A binder for this site on a SUI1 domain-containing protein faced a mixed surface, where lysines, aspartates, a methionine and exposed backbone groups lay across loops, a helix and a strand. Any polar group buried there would give up water and need a new partner.

The target sequence: MKSLEDQLKNLFPDHEPKEVPETEEESTIWMQDDPLICKYEKRKGKPITIIEGYTGADSDFKILAKEIKQLLSVGGSFKNEQIIIQGDYRDKIMQFLKDKGFKVKRVGG

The starting antibody Fv: VH: QVQLVQSGAEVKKPGASVKVSCKAFGYTFTSYRIHWVRQAPGQGLEWVGWIIPETGRTKYAQKFQGRVTMTRDTSISTAYMELSRLRSDDTAVYYCARLDFTTPDEHLDVWGQGTMVTVSS VL: DIQMTQSPSSVSASVGDRVTIACRASQDIDNAVNWYQQRPGKAPQLLIYAASNLQSGVPSRFSGSGSGTDFTLTINSLQPEDFATYYCQQDYTASETFGGGTKLEIK

Here is the predicted structure of the unmutated complex.
Amino acid sequence: MKSLEDQLKNLFPDHEPKEVPETEEESTIWMQDDPLICKYEKRKGKPITIIEGYTGADSDFKILAKEIKQLLSVGGSFKNEQIIIQGDYRDKIMQFLKDKGFKVKRVGG
Amino acid sequence: QVQLVQSGAEVKKPGASVKVSCKAFGYTFTSYRIHWVRQAPGQGLEWVGWIIPETGRTKYAQKFQGRVTMTRDTSISTAYMELSRLRSDDTAVYYCARLDFTTPDEHLDVWGQGTMVTVSS
Amino acid sequence: DIQMTQSPSSVSASVGDRVTIACRASQDIDNAVNWYQQRPGKAPQLLIYAASNLQSGVPSRFSGSGSGTDFTLTINSLQPEDFATYYCQQDYTASETFGGGTKLEIK
């Protein structure tokens, strides 16, 4: 007659489900005071966008790279303390970084 | 009309706390950053910190770290600044201001009217 | 933190004069300087952003210049309503800093 859920509540009547602080995981990236650098280059005639100048942990910067690649649905890599994105996405990337609270400096044409 | 409207003047004793509110009108509250700036009588402007209303992320001036807390309630488009362990040199007008970053260059384009906080024994 | 040093701390001038106010940053901040006007008893108002861009609705007698560490605000043909205190502010870093202010008095 009693459901499993009712049986568990009878055993642990003061138990409340914990809220999952999912939004706090999105804010784990360390936020530096100095600006990030957003560069444009052509490599073998193809445009790329480069983000560099992060002074926090590489693991945090790699999370940021993953978020940028997901935002744009594009290819990219993390190499030599740089996030390298295929295409000219400076405007979108800069706005995304500003929305997180970074200062961002534009370099290149 | 884009506008920031602040709570009224406060008189506090040393050691107390004060919480100033800043209600936004005429724009999407969660799309802009809110800064807090104070001005002691006869003195210049002093940056206290900012809050990102969308996420609640904050940055405080080093001088206020540990005494200031900035929060917001997005359901009523309102930002708050609370300053604890008040002392007489916290007597100032406290402003909220909106950061415009819809262009590449960021600036504080809309200011609240200010809230006078007086700390006296 | 970046220090912003304004000079002079005050200036007296006549209607029609040209006035120049200086601001120096403690490090290279590119063009990340904003200028504000504060009339007595009022909140500050933005005049100039990114060193040289005039905010909408600001009279063209106001102009800004500079980059790196040295910046200026110029008021051409000073008007009576320009009696105010002027502040520079850096926004190069996420922690922001104001200059000490320059009080402009009209003779």

Binder residues carry H: (heavy chain) or L: (light chain), target residues have no prefix, and numbering runs sequentially along each chain. All structures and changes in binding were computed, and none was checked by experiment. The starting Fv was the reference until a design surpassed it.

The first design changed H:glutamate 106 to aspartate and L:threonine 93 to tyrosine. The glutamate had formed a salt bridge with Lys103, and the threonine had rested against Asp33. It seemed that the swaps left predicted affinity about where it was. H:Asp106 bridged Lys98 and Lys103, and L:Tyr93 extended to Asp34, but the added contacts brought no evident benefit and neither swap was kept.

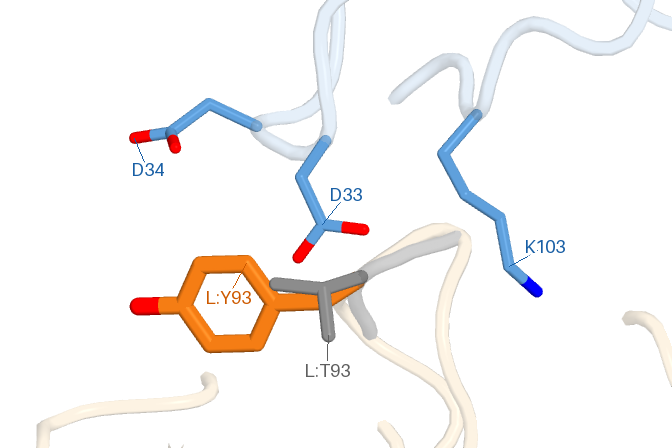
L:threonine 93 to tyrosine near Asp33, Asp34 and Lys103, with the old side chain gray, the new one orange and target residues blue. Only one of the repeated predictions is pictured each time, with dashes for its possible hydrogen bonds; the discussion ignores those that don't recur across predictions.

Next came H:arginine 57 to methionine, at a CDR-H2 residue that had lain against Met31 and hydrogen-bonded to the Lys100 backbone. In the prediction, the mutant looked like a long step backward. No reliable bound arrangement emerged, plausibly because a methionine side chain cannot donate that hydrogen bond.

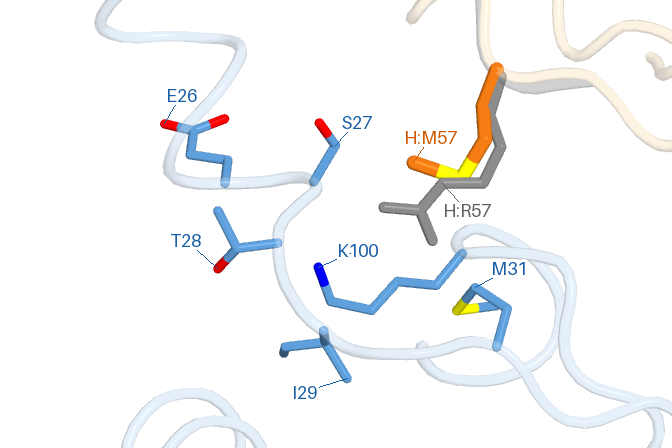
H:arginine 57 to methionine, overlaid on the reference pose near Ile29, Met31 and Lys100.

Another design changed H:arginine 33 to phenylalanine and L:alanine 94 to isoleucine. The arginine had hydrogen-bonded to the Lys98 backbone, while the alanine had held Asp33 through its main chain. By computation, the pair strongly disfavored complex formation. The binder could not be placed with confidence. Loss of the arginine's bond was a possible cause, though neither swap was tested alone.

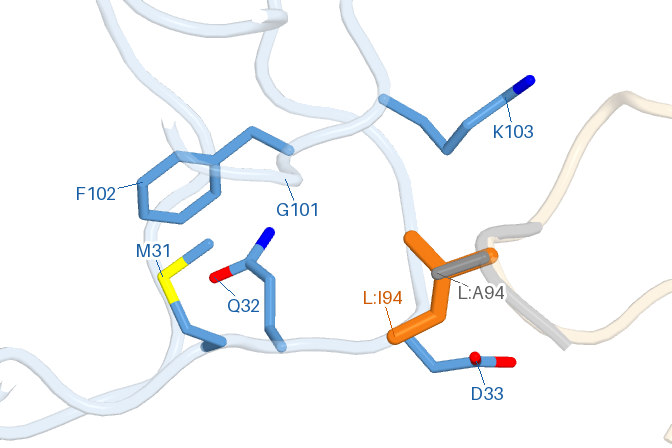
L:alanine 94 to isoleucine, overlaid on the reference pose near Met31, Asp33 and Lys103.

In CDR-H3, H:proline 104 to aspartate replaced a residue that had only grazed Lys98. Predicted affinity turned out higher, and this design became the reference. H:Asp104 formed a salt bridge with Arg106, which probably outweighed the loss of packing between H:Arg57 and Met31.

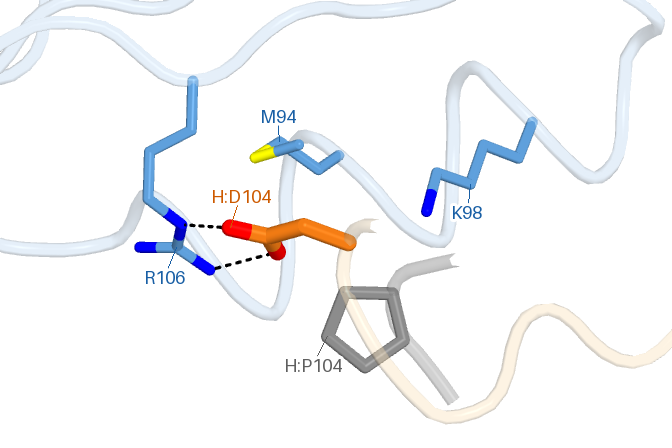
H:proline 104 to aspartate, with Met94, Lys98 and Arg106.

On that background, H:arginine 57 to glutamate altered the partner of the Lys100 backbone. For binding to the target, the computed verdict was highly unfavorable. There was no dependable pose to inspect, but a carboxylate presumably could not stand in for a hydrogen-bond donor.

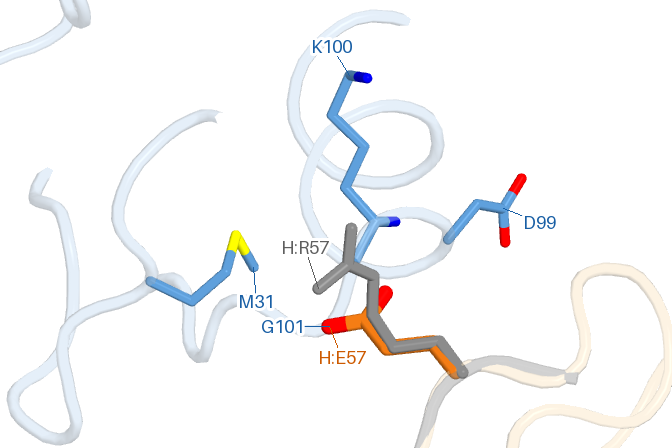
H:arginine 57 to glutamate, overlaid on the reference pose near Met31, Asp99 and Lys100.

A CDR-L3 design changed L:aspartate 91 to threonine and L:alanine 94 to isoleucine. The aspartate had engaged Lys103 by charge and through its backbone, and the alanine had held Asp33. As a result of the swaps, modelled affinity increased, and both entered the reference. The backbone bonds survived, L:Ile94 reached Met31, and L:Glu96 took over the bridge to Lys103, although H:Lys59 lost its bridge to Asp33. Covering the nonpolar methionine may have helped. Tolerance of isoleucine here also cast suspicion on H:Phe33 in the earlier pairing.

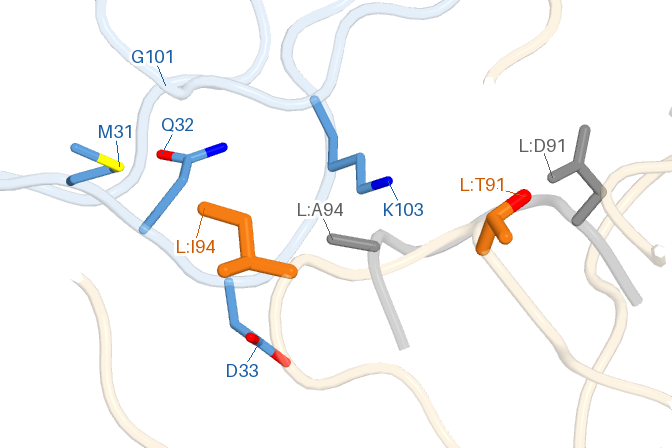
L:alanine 94 to isoleucine and L:aspartate 91 to threonine, with Met31, Asp33 and Lys103.

Then L:isoleucine 94 to serine accompanied L:glutamate 96 to aspartate. The isoleucine had covered Met31 and Asp33, and the glutamate had paired with Lys103. These swaps appeared to leave predicted affinity far lower. Serine hydrogen-bonded to Asp33 but abandoned Met31, and the shorter acid no longer held Lys103. Salt bridges gained elsewhere evidently did not compensate.

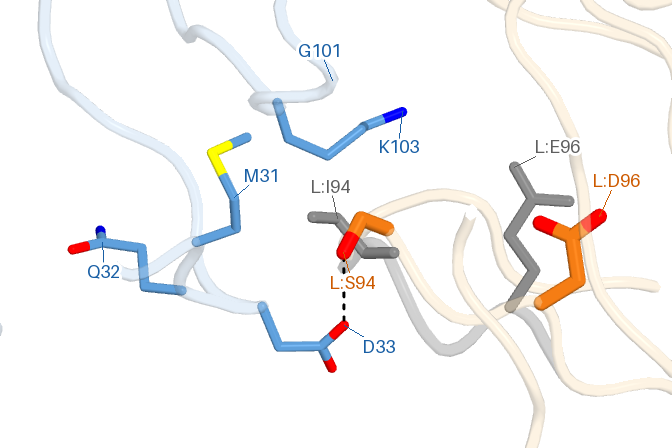
L:isoleucine 94 to serine and L:glutamate 96 to aspartate, with Met31, Asp33 and Lys103.

The following design changed H:arginine 33 to histidine and H:arginine 57 to leucine. The former had bonded to the backbone at Lys98, the latter at Ile29 and Lys100. Frankly, the modelled mutant looked like a severe setback. Both replacements merely brushed the target, suggesting that arginine's reach and donor groups mattered at one or both positions.

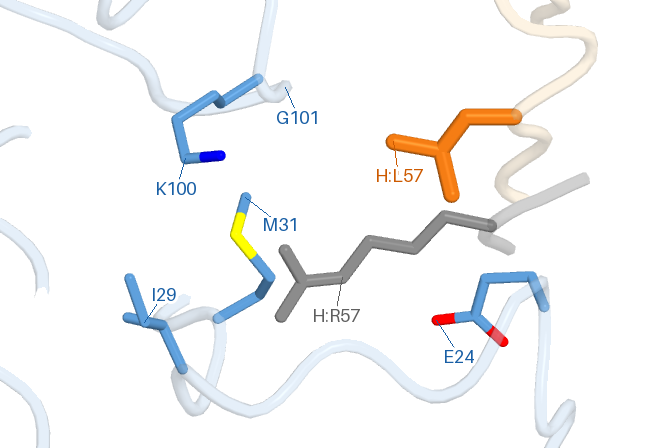
H:arginine 57 to leucine, with Ile29, Met31, Lys100 and Gly101.

H:arginine 33 to glutamate was combined with H:threonine 103 to glutamine, both at residues that had hydrogen-bonded to Lys98. The combination was predicted to disfavor complex formation heavily. No trustworthy pose resulted. An acid facing a backbone carbonyl was a plausible liability, while the glutamine's share remained unknown.

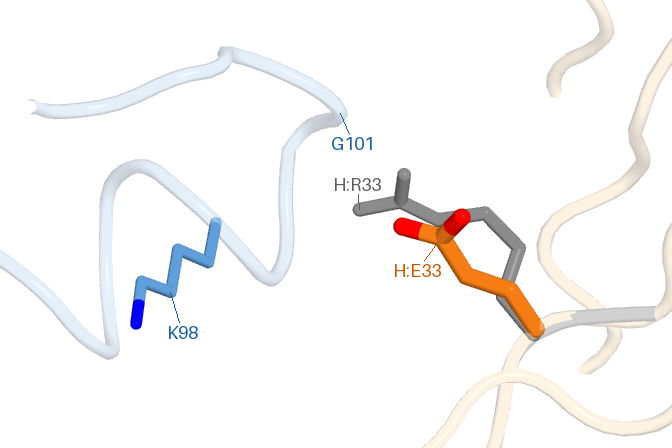
H:arginine 33 to glutamate, overlaid on the reference pose near Lys98 and Gly101.

The next swaps were H:isoleucine 52 to phenylalanine and H:phenylalanine 101 to glutamine. The isoleucine had skimmed Asp99 through Gly101, and the ring had lain on Lys98. Computed affinity came out much lower. H:Phe52 met Asp99, but H:Gln101 made only glancing contact and L:Ile94 left Met31. Glutamine was probably a poor cover for the lysine's hydrocarbon stem.

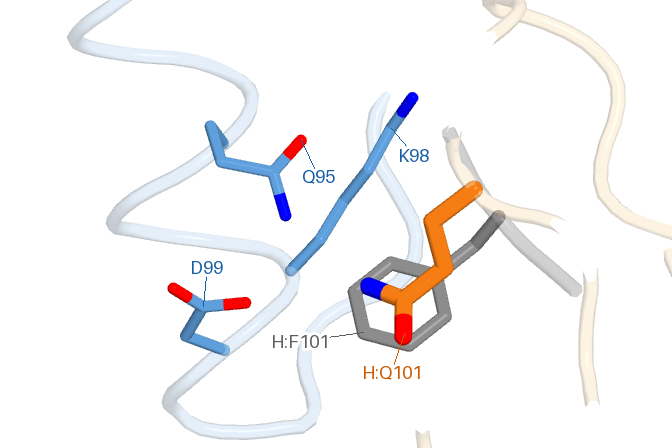
H:phenylalanine 101 to glutamine, with Gln95, Lys98 and Asp99.

H:threonine 103 to valine came with L:asparagine 53 to lysine. The threonine's backbone had bonded to Lys98, whereas the asparagine had no lasting target contact. The predicted effect on binding was favorable, and both swaps joined the reference. H:Val103 nestled against Asp91, Met94 and Gln95 on the helix, while the backbones of H:Thr102 and H:Asp105 engaged Lys98. L:Lys53 stayed unengaged. Trading a hydroxyl for a methyl plausibly suited the helix face, though a longer-range contribution from the lysine could not be excluded.

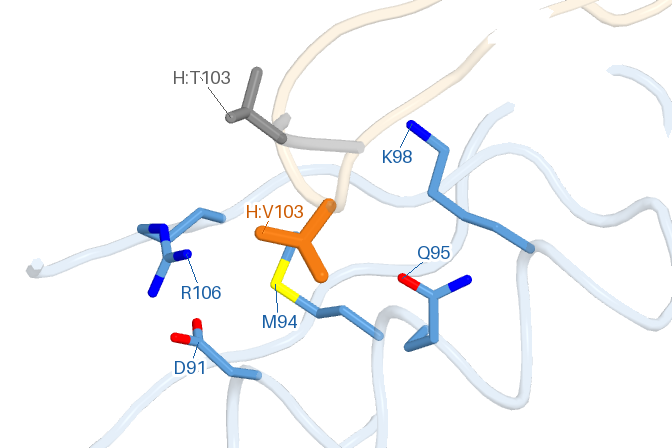
H:threonine 103 to valine, with Asp91, Met94, Gln95 and Lys98.

A further design changed H:glutamate 106 to glutamine and L:serine 95 to lysine. The glutamate had bridged Lys98 and Lys103, and the serine had hydrogen-bonded to Asp33. With these swaps, expected affinity decreased sharply. The complex had no well-defined pose. Lost charge pairing, crowding near Asp33, or both could have been responsible.

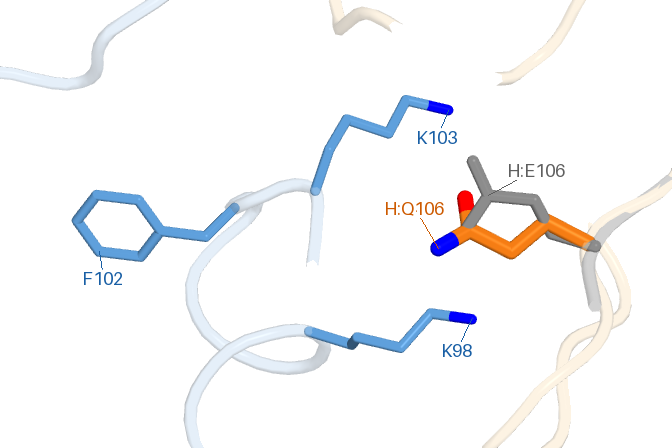
H:glutamate 106 to glutamine, overlaid on the reference pose near Lys98, Phe102 and Lys103.

H:arginine 57 to serine was paired with L:glutamate 96 to aspartate. The arginine had touched Met31 and the Ile29 backbone, and the glutamate had bridged Lys103. It seemed from the model that affinity ended up far lower. Serine found no stable partner and aspartate scarcely reached Lys103, so both were probably too short.

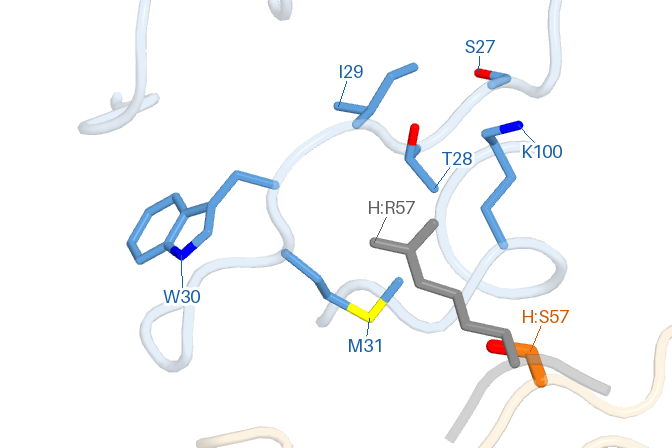
H:arginine 57 to serine, with Ile29, Met31 and Lys100.

Another pairing was H:lysine 59 to tyrosine with L:aspartate 30 to glutamate. The lysine had leaned on Met31 and bonded to its backbone, and the aspartate had bridged Lys105. In the prediction, this mutant looked like an even trade, and the reference stood. Tyrosine kept the Met31 packing and bonded to Asp33, while glutamate preserved the bridge. Losses elsewhere around Met31 and Ile29 may have offset any gain.

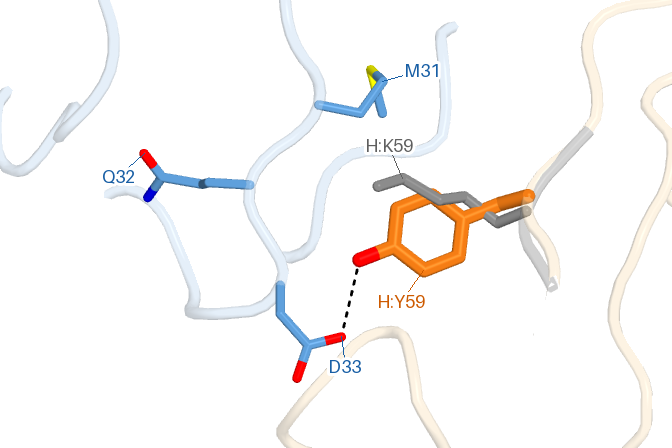
H:lysine 59 to tyrosine, with Met31, Gln32 and Asp33.

Then came H:aspartate 105 to proline and L:aspartate 30 to proline. The first had bonded through its backbone to Lys98, and the second had paired with Lys105. According to the model, the prolines greatly disfavored complex formation. Neither held the target, and H:Thr102 also released Lys98. Removing the acids, constraining the loops, or both might explain the result.

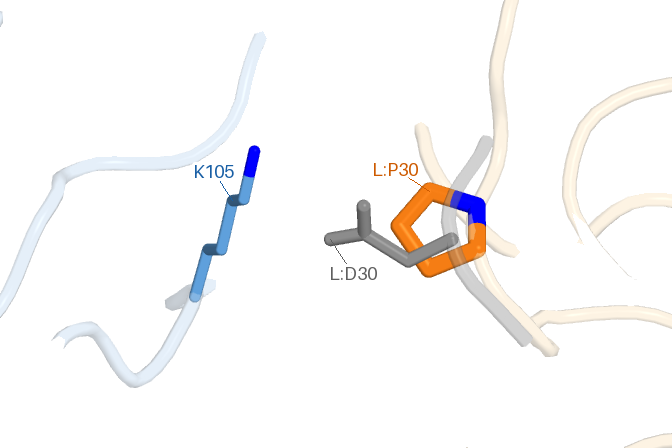
L:aspartate 30 to proline, with Lys105.

H:threonine 55 to asparagine was tried with H:glutamate 106 to aspartate. The threonine had no persistent contact, while the glutamate had bridged Lys98 and Lys103 and lain along the latter. Predicted affinity turned out lower. H:Asn55 remained unengaged, and aspartate kept the bridges but lost the packing, as contacts around Met31 also thinned. Looser packing was a possible cause, but the same aspartate had been tolerated in the first design, so the contacts did not settle the matter.

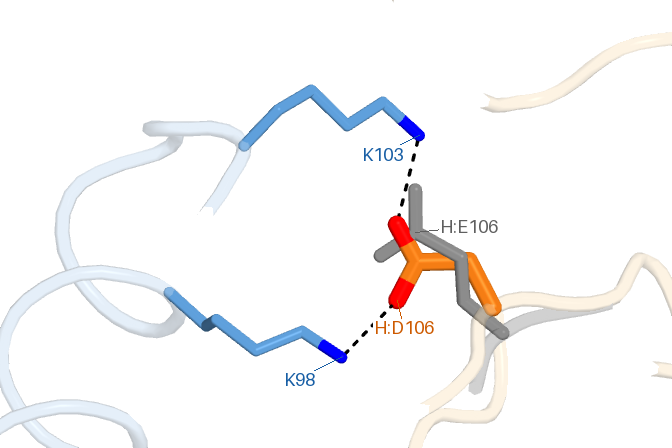
H:glutamate 106 to aspartate, with Lys98 and Lys103.

The best design therefore carried H:Val103, H:Asp104, L:Lys53, L:Thr91 and L:Ile94. It was predicted to bind far better than the start, with a confidently modelled interface.

Its sequence: VH: QVQLVQSGAEVKKPGASVKVSCKAFGYTFTSYRIHWVRQAPGQGLEWVGWIIPETGRTKYAQKFQGRVTMTRDTSISTAYMELSRLRSDDTAVYYCARLDFTVDDEHLDVWGQGTMVTVSS VL: DIQMTQSPSSVSASVGDRVTIACRASQDIDNAVNWYQQRPGKAPQLLIYAASKLQSGVPSRFSGSGSGTDFTLTINSLQPEDFATYYCQQTYTISETFGGGTKLEIK

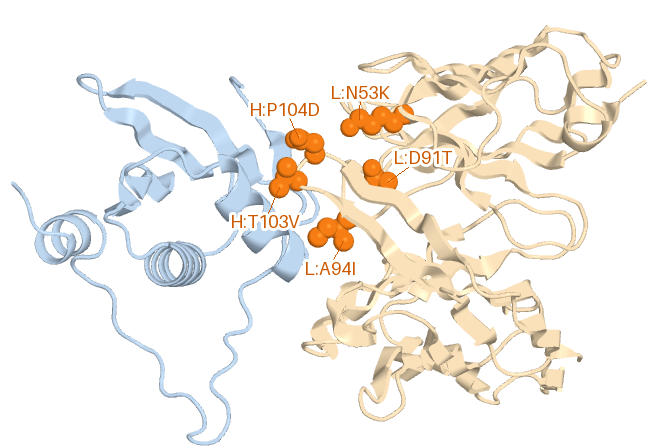
The whole final complex, with the target pale blue, the binder pale orange and side chains that differ from the start as orange spheres.

Overall, the predictions favored acids facing the target's basic residues: H:Asp104 at Arg106, H:Glu106 at Lys98 and Lys103, L:Glu96 at Lys103, and either acid at L:30 for Lys105. They favored long hydrogen-bond donors, H:Arg33 and H:Arg57, for the exposed backbone, and nonpolar cover from H:Phe101 and H:Val103 on the helix and L:Ile94 on Met31. Asp33 was held by the CDR-L3 backbone and the small hydroxyl side chain of L:Ser95. The clearest thing to avoid was replacing H:Arg57. Paired swaps also argued, less directly, against replacing H:Arg33, shortening L:Glu96, neutralizing H:Glu106, putting lysine at L:95, making H:101 or L:94 polar, and placing proline at H:105 or L:30.